User: What surface does this 69-residue minibinder cover on its target, the bacterial ribosomal silencing factor RsfS?

Target: MEEQLKKIGKRQKPVLPESLQDSKVLALEIVKVAWDRNAYQTKIYDVRKLIDYTDLFVVLSGRSERQVASIADSIQAEMKAAGAVPIGVEGRQSGTWILLDYGSVVVHIFTRDAREYYDLDRLWADAPLVKVQEPQWVLDFARDESYDF

Starting binder: MASYRIKRAEAFFEYFLSQLDVAPDSPEAQEVLEEIREILSSDDDGSYEEAYKAIRDFVQRVKARQAAR

Folding the sequences together gives this model.
Amino acid sequence: MEEQLKKIGKRQKPVLPESLQDSKVLALEIVKVAWDRNAYQTKIYDVRKLIDYTDLFVVLSGRSERQVASIADSIQAEMKAAGAVPIGVEGRQSGTWILLDYGSVVVHIFTRDAREYYDLDRLWADAPLVKVQEPQWVLDFARDESYDF
Amino acid sequence: MASYRIKRAEAFFEYFLSQLDVAPDSPEAQEVLEEIREILSSDDDGSYEEAYKAIRDFVQRVKARQAAR
């Protein structure tokens, strides 16, 4: 059942401080930064038993390409200040889907339309979720369809 | 840089192969793997979206085929 894959030694290693070596701790710090920038529809998929590449997928939404970029920039800035640097960033130029690869945590930030189009939530529906409680102001923001900046 | 991007996309694709009960060594799966590798051989900012569209299209094709049976 547990595959002792020789691939464990082939994972790319991000620069992470000791306090963020636990993937759940890292993911929770990332989502806290994202919430301060009005990211919403937060899901953390636990994929450790499903794929070998990473432990967790963090999936977030922004209301526009500009907000998606702002969320990604804020995550990178705040995590860098805490000593965490990703091994890869994809999609920053367009902002419809930005990927931040922190090794044990891969962050996906979508516009609403792109999230529906790529359908990651359906594709990963069988993965366990890490429990998170979005703050009430995030939940209120998500319900306000007229708020669009 | 290209190698980790390819490994990430391959891991993503392999998950869907298992979910759809498609053998990884089947001709269909290998064609998509080759496409992913070719797309991601460049460091172009949008190439990962193109690779993941190929994965999504594959998943949609297989699901449509399975629903028809």

Reply: It covers strands carrying the target's Glu90, Trp97, Leu99 and Asp101, loops around Tyr53 and Gln93, and a largely hydrophobic, mostly helical stretch from Tyr117 to Trp124. The binder uses helices 1 and 3 and its loop residue Asp45. All structures and binding outcomes here are computed, and none is measured.

User: Binder Glu49, in helix 3, hydrogen-bonds to target Thr96 and rests against Trp97. If I skip glutamate 49 to histidine, would I miss a better binder?

Reply: No, predicted binding falls sharply. The mutant has no reliable modelled placement, so its contacts can't tell us why. The starting design remains the current lead.

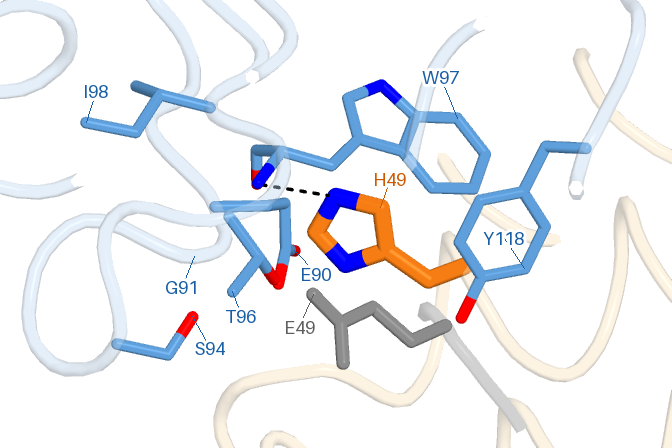
Glutamate 49 to histidine, with the old side chain gray, the new one orange, and target residues including Thr96 and Trp97 blue. Each close-up shows one of several predicted models, with close polar atoms joined by dashes; the discussion ignores those that don't recur across predictions.

User: Binder Phe16, in helix 1, lies against target Leu123 and Trp124. Would phenylalanine 16 to histidine change binding?

Reply: Yes, it is predicted to weaken. The mutant's position is uncertain, but a smaller, more polar ring plausibly suits that greasy patch less well.

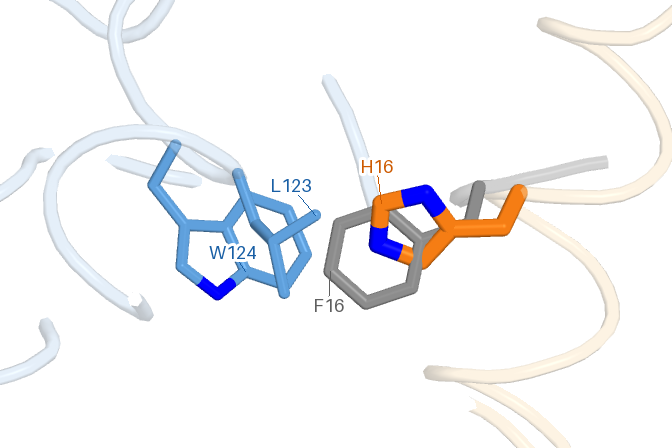
Phenylalanine 16 to histidine, beside target Leu123 and Trp124.

User: Back to the binder glutamate that meets target Thr96 and Trp97. Does glutamate 49 to tyrosine make the binder less effective?

Reply: Yes, less effective in the prediction. Tyrosine touches target Gly91 and Trp97 and hydrogen-bonds to both backbones, which apparently doesn't make up for losing the carboxylate and its bond to Thr96.

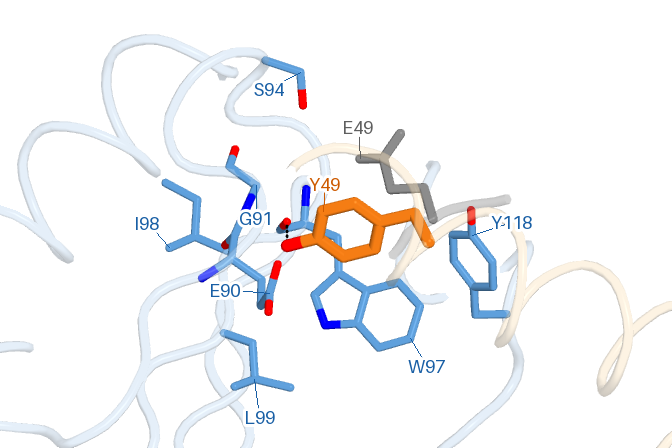
Glutamate 49 to tyrosine, near target Gly91 and Trp97.

User: Binder Arg8, in helix 1, touches target Tyr53 and forms salt bridges with Glu90 and Asp101. Sort arginine 8 to tyrosine: stronger, weaker or no change?

Reply: Weaker, as modelled. The ring contacts target Tyr53, Phe57, Leu99 and Val106 and hydrogen-bonds to His108, while binder Tyr4 trades target Ile87 for Val89 and Glu90. Pairing with the two acids probably matters more than the added packing.

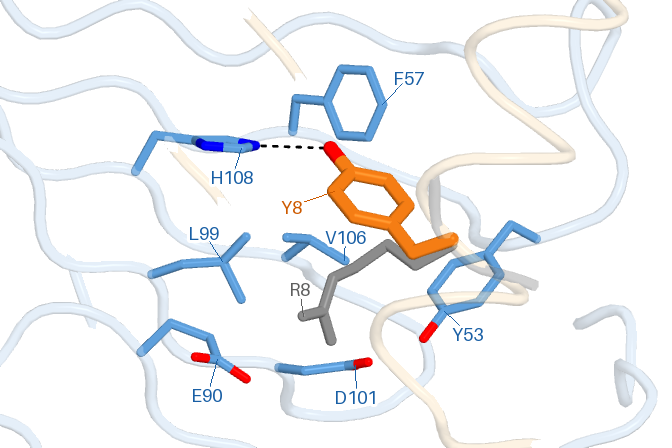
Arginine 8 to tyrosine, among target Tyr53, Glu90, Asp101 and His108.

User: In helix 1, binder Glu14 has no steady partner, while Tyr15 sits against target Leu50, Ile51 and Trp124. Is glutamate 14 to aspartate plus tyrosine 15 to methionine stronger or weaker than the current lead?

Reply: Much weaker by prediction, with no trustworthy bound arrangement. Losing the ring from that hydrophobic cluster is the likelier cause, though aspartate also favors helices less, and the two mutations aren't separated.

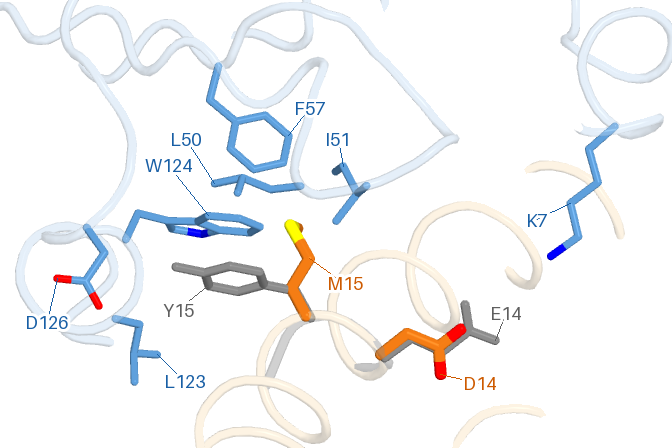
Tyrosine 15 to methionine and glutamate 14 to aspartate, overlaid on the earlier design's pose near target Leu50, Ile51 and Trp124.

User: Binder Phe12, in helix 1, nestles against target Phe57, Leu120 and Trp124. Does phenylalanine 12 to aspartate sacrifice binding strength?

Reply: No, predicted strength improves greatly, and this mutant becomes the current lead. Asp12 hydrogen-bonds to target Tyr53 and still touches Trp124. Binder Tyr52 gains target Tyr118 and Leu120, and binder Asp45 bonds to the Arg92 backbone, although binder Arg8, Tyr15 and Tyr48 each lose some packing. A short polar side chain may satisfy Tyr53 while letting helix 3 settle against the target.

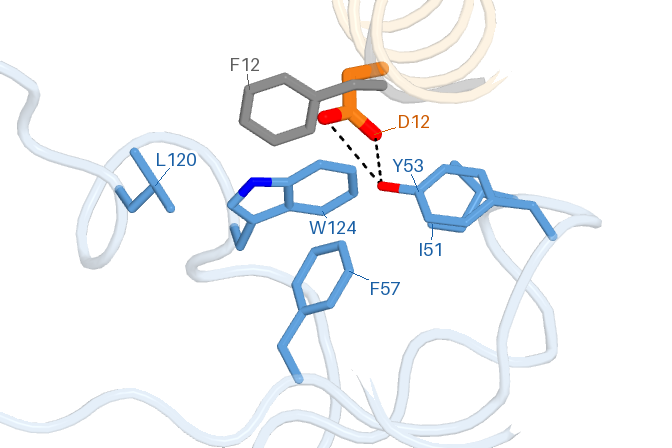
Phenylalanine 12 to aspartate, among target Tyr53, Phe57, Leu120 and Trp124.

User: So Asp12 now holds target Tyr53 and Trp124, while binder Lys7 on the same helix only grazes target Lys10. I'm tempted to drop lysine 7 to glutamate plus aspartate 12 to methionine. Would I miss a better binder?

Reply: No, drop it; computed binding declines steeply. Glu7 finds no lasting partner, and Met12 touches only Trp124. Binder Asp45 also loses its bonds to target Arg92 and Gln93. The missing polar contacts may be responsible, but neither mutation is tested alone.

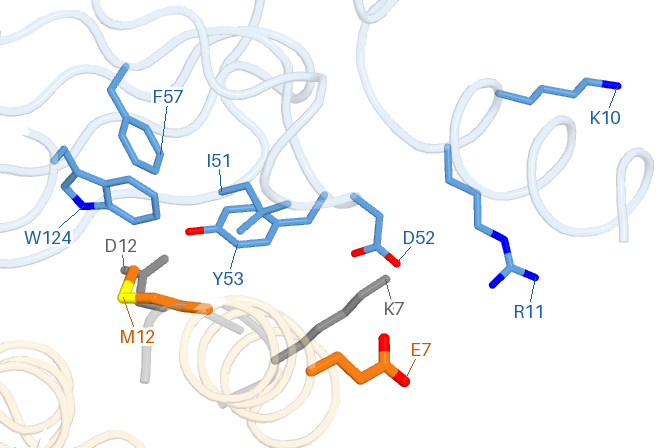
Aspartate 12 to methionine and lysine 7 to glutamate, with target Lys10, Tyr53 and Trp124.

User: Binder Arg5, in helix 1, forms a salt bridge with target Glu90. Arg56, in helix 3, lies along target Tyr117 and Tyr118 and bonds to the Tyr117 backbone. Would arginine 5 to serine with arginine 56 to lysine bind any differently?

Reply: Essentially no differently in the prediction, so the current lead stays. Ser5 hydrogen-bonds to Glu90, and Lys56 still meets both tyrosines. Each seems to preserve enough of the old role.

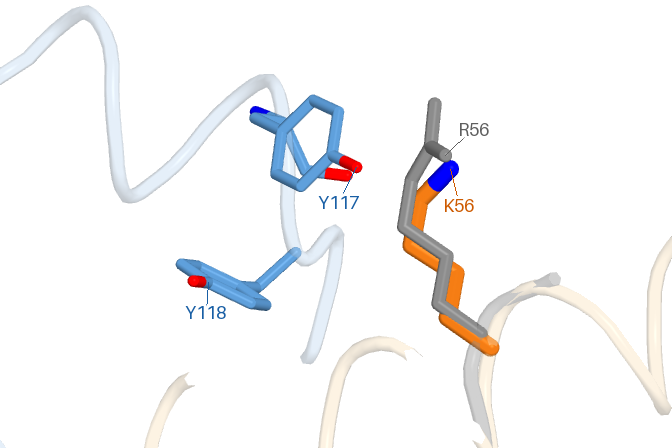
Arginine 56 to lysine, beside target Tyr117 and Tyr118.

User: Binder Arg8 engages target Tyr53, Glu90 and Asp101, and binder Tyr15 now covers Leu50 and Trp124. Does arginine 8 to phenylalanine with tyrosine 15 to glycine leave the binder less effective?

Reply: Yes, it is expected to be far less effective, and no dependable complex emerges. Lost salt bridges, lost aromatic packing and a helix loosened by glycine could all contribute.

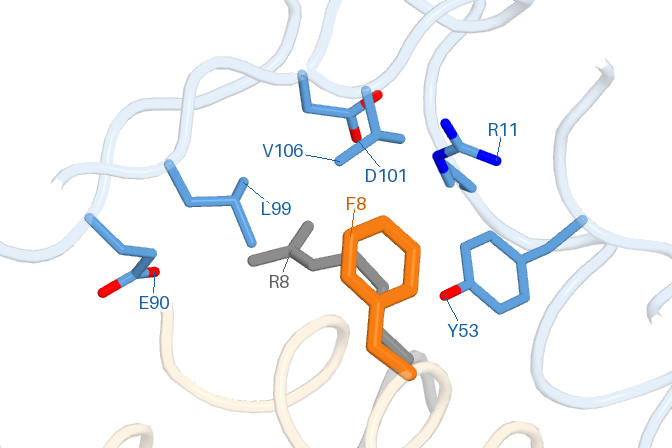
Arginine 8 to phenylalanine, near target Tyr53, Glu90 and Asp101.

User: Binder Tyr52, in helix 3, contacts target Trp97, Tyr118 and Leu120. Which bin fits tyrosine 52 to histidine: stronger, weaker or unchanged?

Reply: About unchanged, as computed, and it isn't carried forward. His52 keeps Trp97 and Tyr118 but loses Leu120, and binder Arg56 slips off Tyr118. The smaller ring apparently still covers enough.

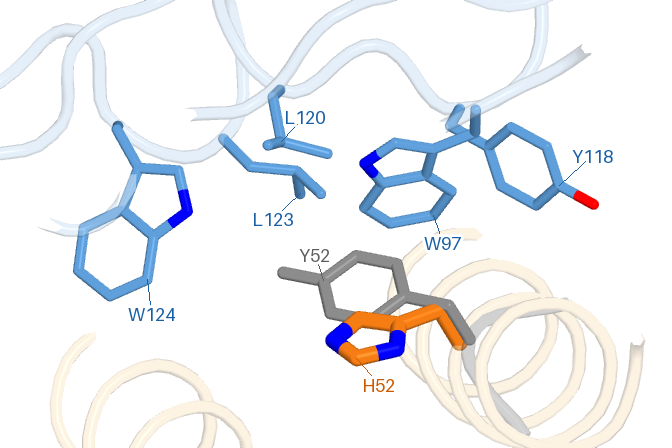
Tyrosine 52 to histidine, with target Trp97, Tyr118 and Leu120.

User: Binder Lys7 just brushes target Lys10, as binder Lys63 in helix 3 does target Arg122. Is lysine 7 to tyrosine with lysine 63 to aspartate a stronger or weaker binder?

Reply: Neither; it is predicted to be about on par, so the current lead stands. Tyr7 touches target Lys10 and Tyr53 and hydrogen-bonds to Asp52, while Asp63 forms a salt bridge with Arg122. These may be edge contacts that add little because water competes for them.

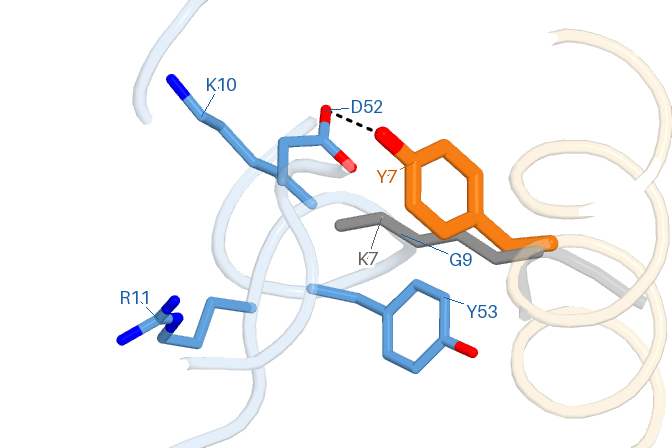
Lysine 7 to tyrosine, near target Lys10, Asp52 and Tyr53.

User: Binder Tyr4, in helix 1, bonds to the backbone of target Ile87 and touches Gly88, and binder Arg56 holds Tyr117 and Tyr118. Does tyrosine 4 to phenylalanine with arginine 56 to asparagine cost binding strength?

Reply: Yes, modelled strength drops. Phe4, lacking the hydroxyl, meets target Arg11 instead. Asn56 hardly reaches the tyrosines, and binder Tyr52 loses Leu120. Either the missing hydrogen bonds or the shorter reach could explain it.

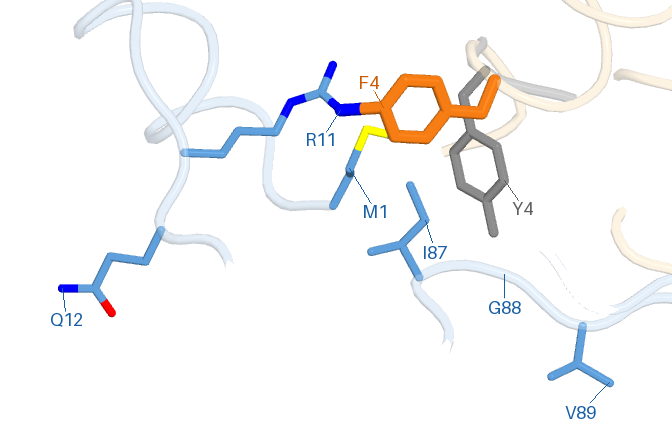
Tyrosine 4 to phenylalanine, with target Arg11, Ile87 and Gly88.

User: Binder Asp12 meets target Tyr53 and Trp124, and binder Phe16 meets Leu123 and Trp124. Would leaving out aspartate 12 to isoleucine with phenylalanine 16 to tyrosine mean overlooking a better binder?

Reply: No, its predicted binding is much poorer. Ile12 only skims Tyr53 and Leu123, and Tyr16 keeps just Leu123. Both positions let go of Trp124 and the Tyr53 hydrogen bond disappears, which together probably explains the decline.

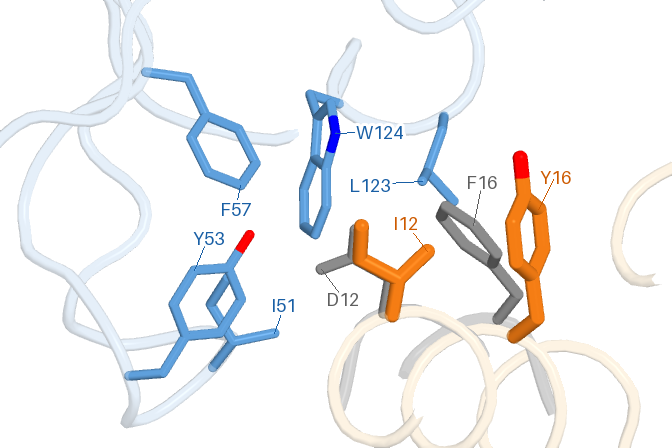
Aspartate 12 to isoleucine and phenylalanine 16 to tyrosine, near target Tyr53, Leu123 and Trp124.

User: Binder Tyr4 and Asp12 hydrogen-bond to target Ile87 and Tyr53, respectively. Would tyrosine 4 to phenylalanine with aspartate 12 to arginine bind differently from the current lead?

Reply: Yes, far more weakly by prediction, and the mutant can't be placed with confidence. A long cation may fit badly where a short acid sits, though the lost hydroxyl could contribute too.

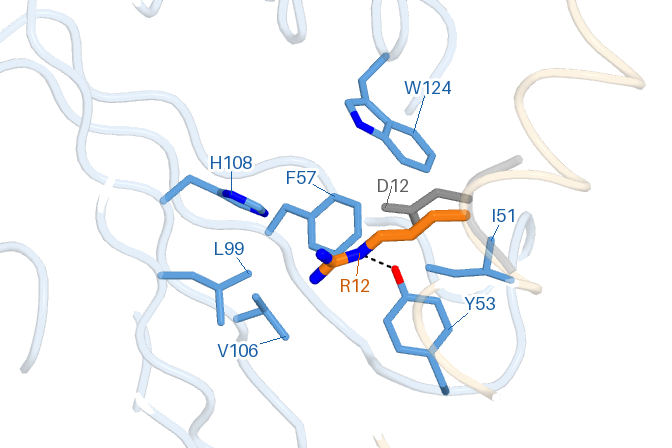
Aspartate 12 to arginine, among target Tyr53, Phe57 and Trp124.

User: Binder Glu49 now bonds to target Ser94 and Thr96 and touches Trp97 and Tyr118. Does glutamate 49 to leucine make binding less effective?

Reply: Yes, in the model it does. Leucine keeps both aromatic neighbors but cannot make those hydrogen bonds, suggesting that hydrophobic contact alone is a poor substitute here.

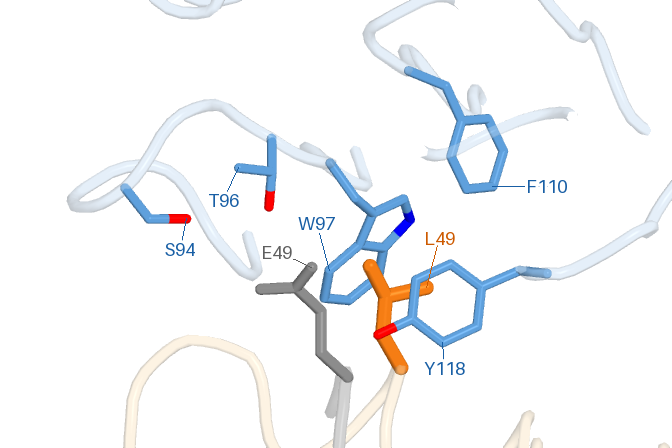
Glutamate 49 to leucine, with target Ser94, Thr96, Trp97 and Tyr118.

User: Take that same Glu49 together with binder Tyr52, which rests on target Trp97, Tyr118 and Leu120. How would you sort glutamate 49 to histidine plus tyrosine 52 to tryptophan: stronger, weaker or no change?

Reply: Stronger, as predicted, so both join Asp12 in the current lead. His49 touches Trp97 and Tyr118 and bonds to the Trp97 backbone. Trp52 keeps the tyrosine's partners, adds target Leu123 and Trp124, and bonds to the Tyr118 backbone. Binder Arg56 also reaches Leu123. The larger ring plausibly fills this hydrophobic patch better, but Trp52 is never tested alone. His49 by itself does very poorly in the starting design, so its effect may depend on its neighbors.

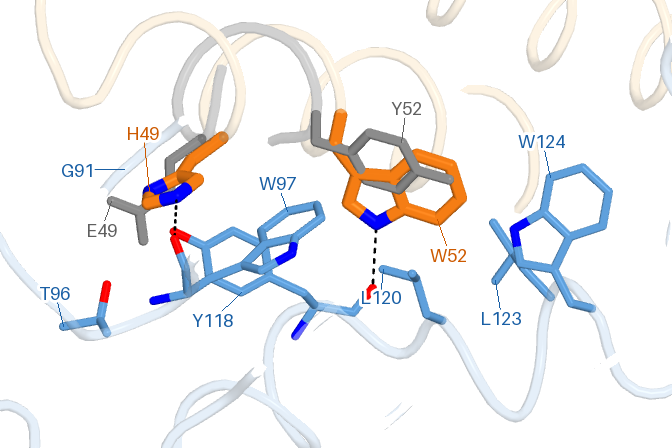
Tyrosine 52 to tryptophan and glutamate 49 to histidine, among target Trp97, Tyr118, Leu123 and Trp124.

User: Binder Trp52 now spans that patch, and Arg56 touches target Tyr117, Tyr118 and Leu123. Is tryptophan 52 to aspartate with arginine 56 to tryptophan stronger or weaker than the current lead?

Reply: Much weaker in the prediction, with no reliable placement. Putting a charge against the hydrophobic patch is probably costly, and a bulky ring at position 56 may not fit either.

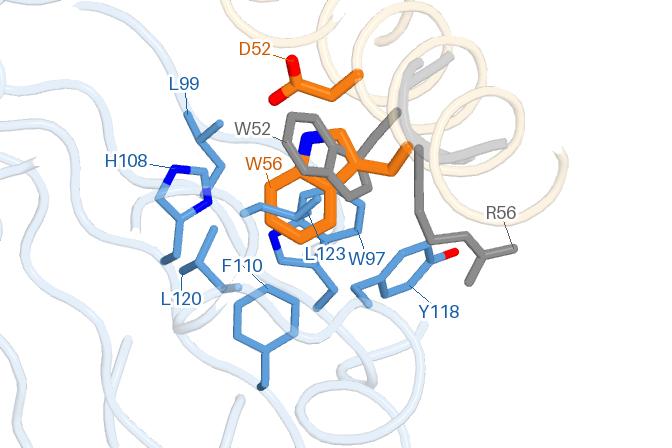
Arginine 56 to tryptophan and tryptophan 52 to aspartate, near target Trp97, Tyr118 and Leu123.

User: Which design comes out best overall?

Reply: The one combining phenylalanine 12 to aspartate, glutamate 49 to histidine and tyrosine 52 to tryptophan. It is predicted to bind far better than the start, with a confidently modelled interface.

Final binder: MASYRIKRAEADFEYFLSQLDVAPDSPEAQEVLEEIREILSSDDDGSYHEAWKAIRDFVQRVKARQAAR

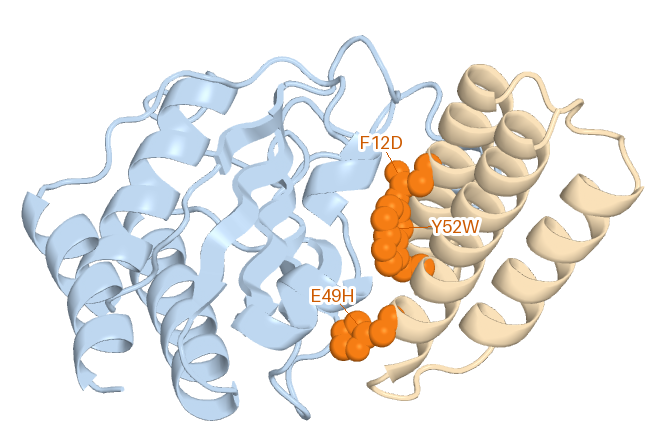
The whole final complex, with the target pale blue, the binder pale orange and side chains that differ from the start as orange spheres.

User: What does this target want from a binder?

Reply: On binder helix 1, the predictions favor aspartate at position 12, hydrogen-bonded to target Tyr53, the only gain traced to a single mutation. They also favor Arg8 facing target Glu90 and Asp101, and Phe16 against Leu123 and Trp124. Binder Tyr15 and Tyr4 look worth keeping, though that evidence comes from paired mutations. Binder Asp45 grips the target backbone from Arg92 to Ser94 but is never varied.

On helix 3, they favor Trp52 across the target's hydrophobic patch, paired with His49 bonding to the Trp97 backbone, and a long, positive side chain at position 56 along target Tyr117 and Tyr118. Binder positions 5, 7 and 63 appear more forgiving.

The predictions argue against aromatic rings at binder position 8, histidine at 16 and replacing Glu49 on its own. With less certainty about individual causes, they also disfavor hydrophobic or long side chains at 12, removing the ring at 15 or 52, and a short side chain at 56.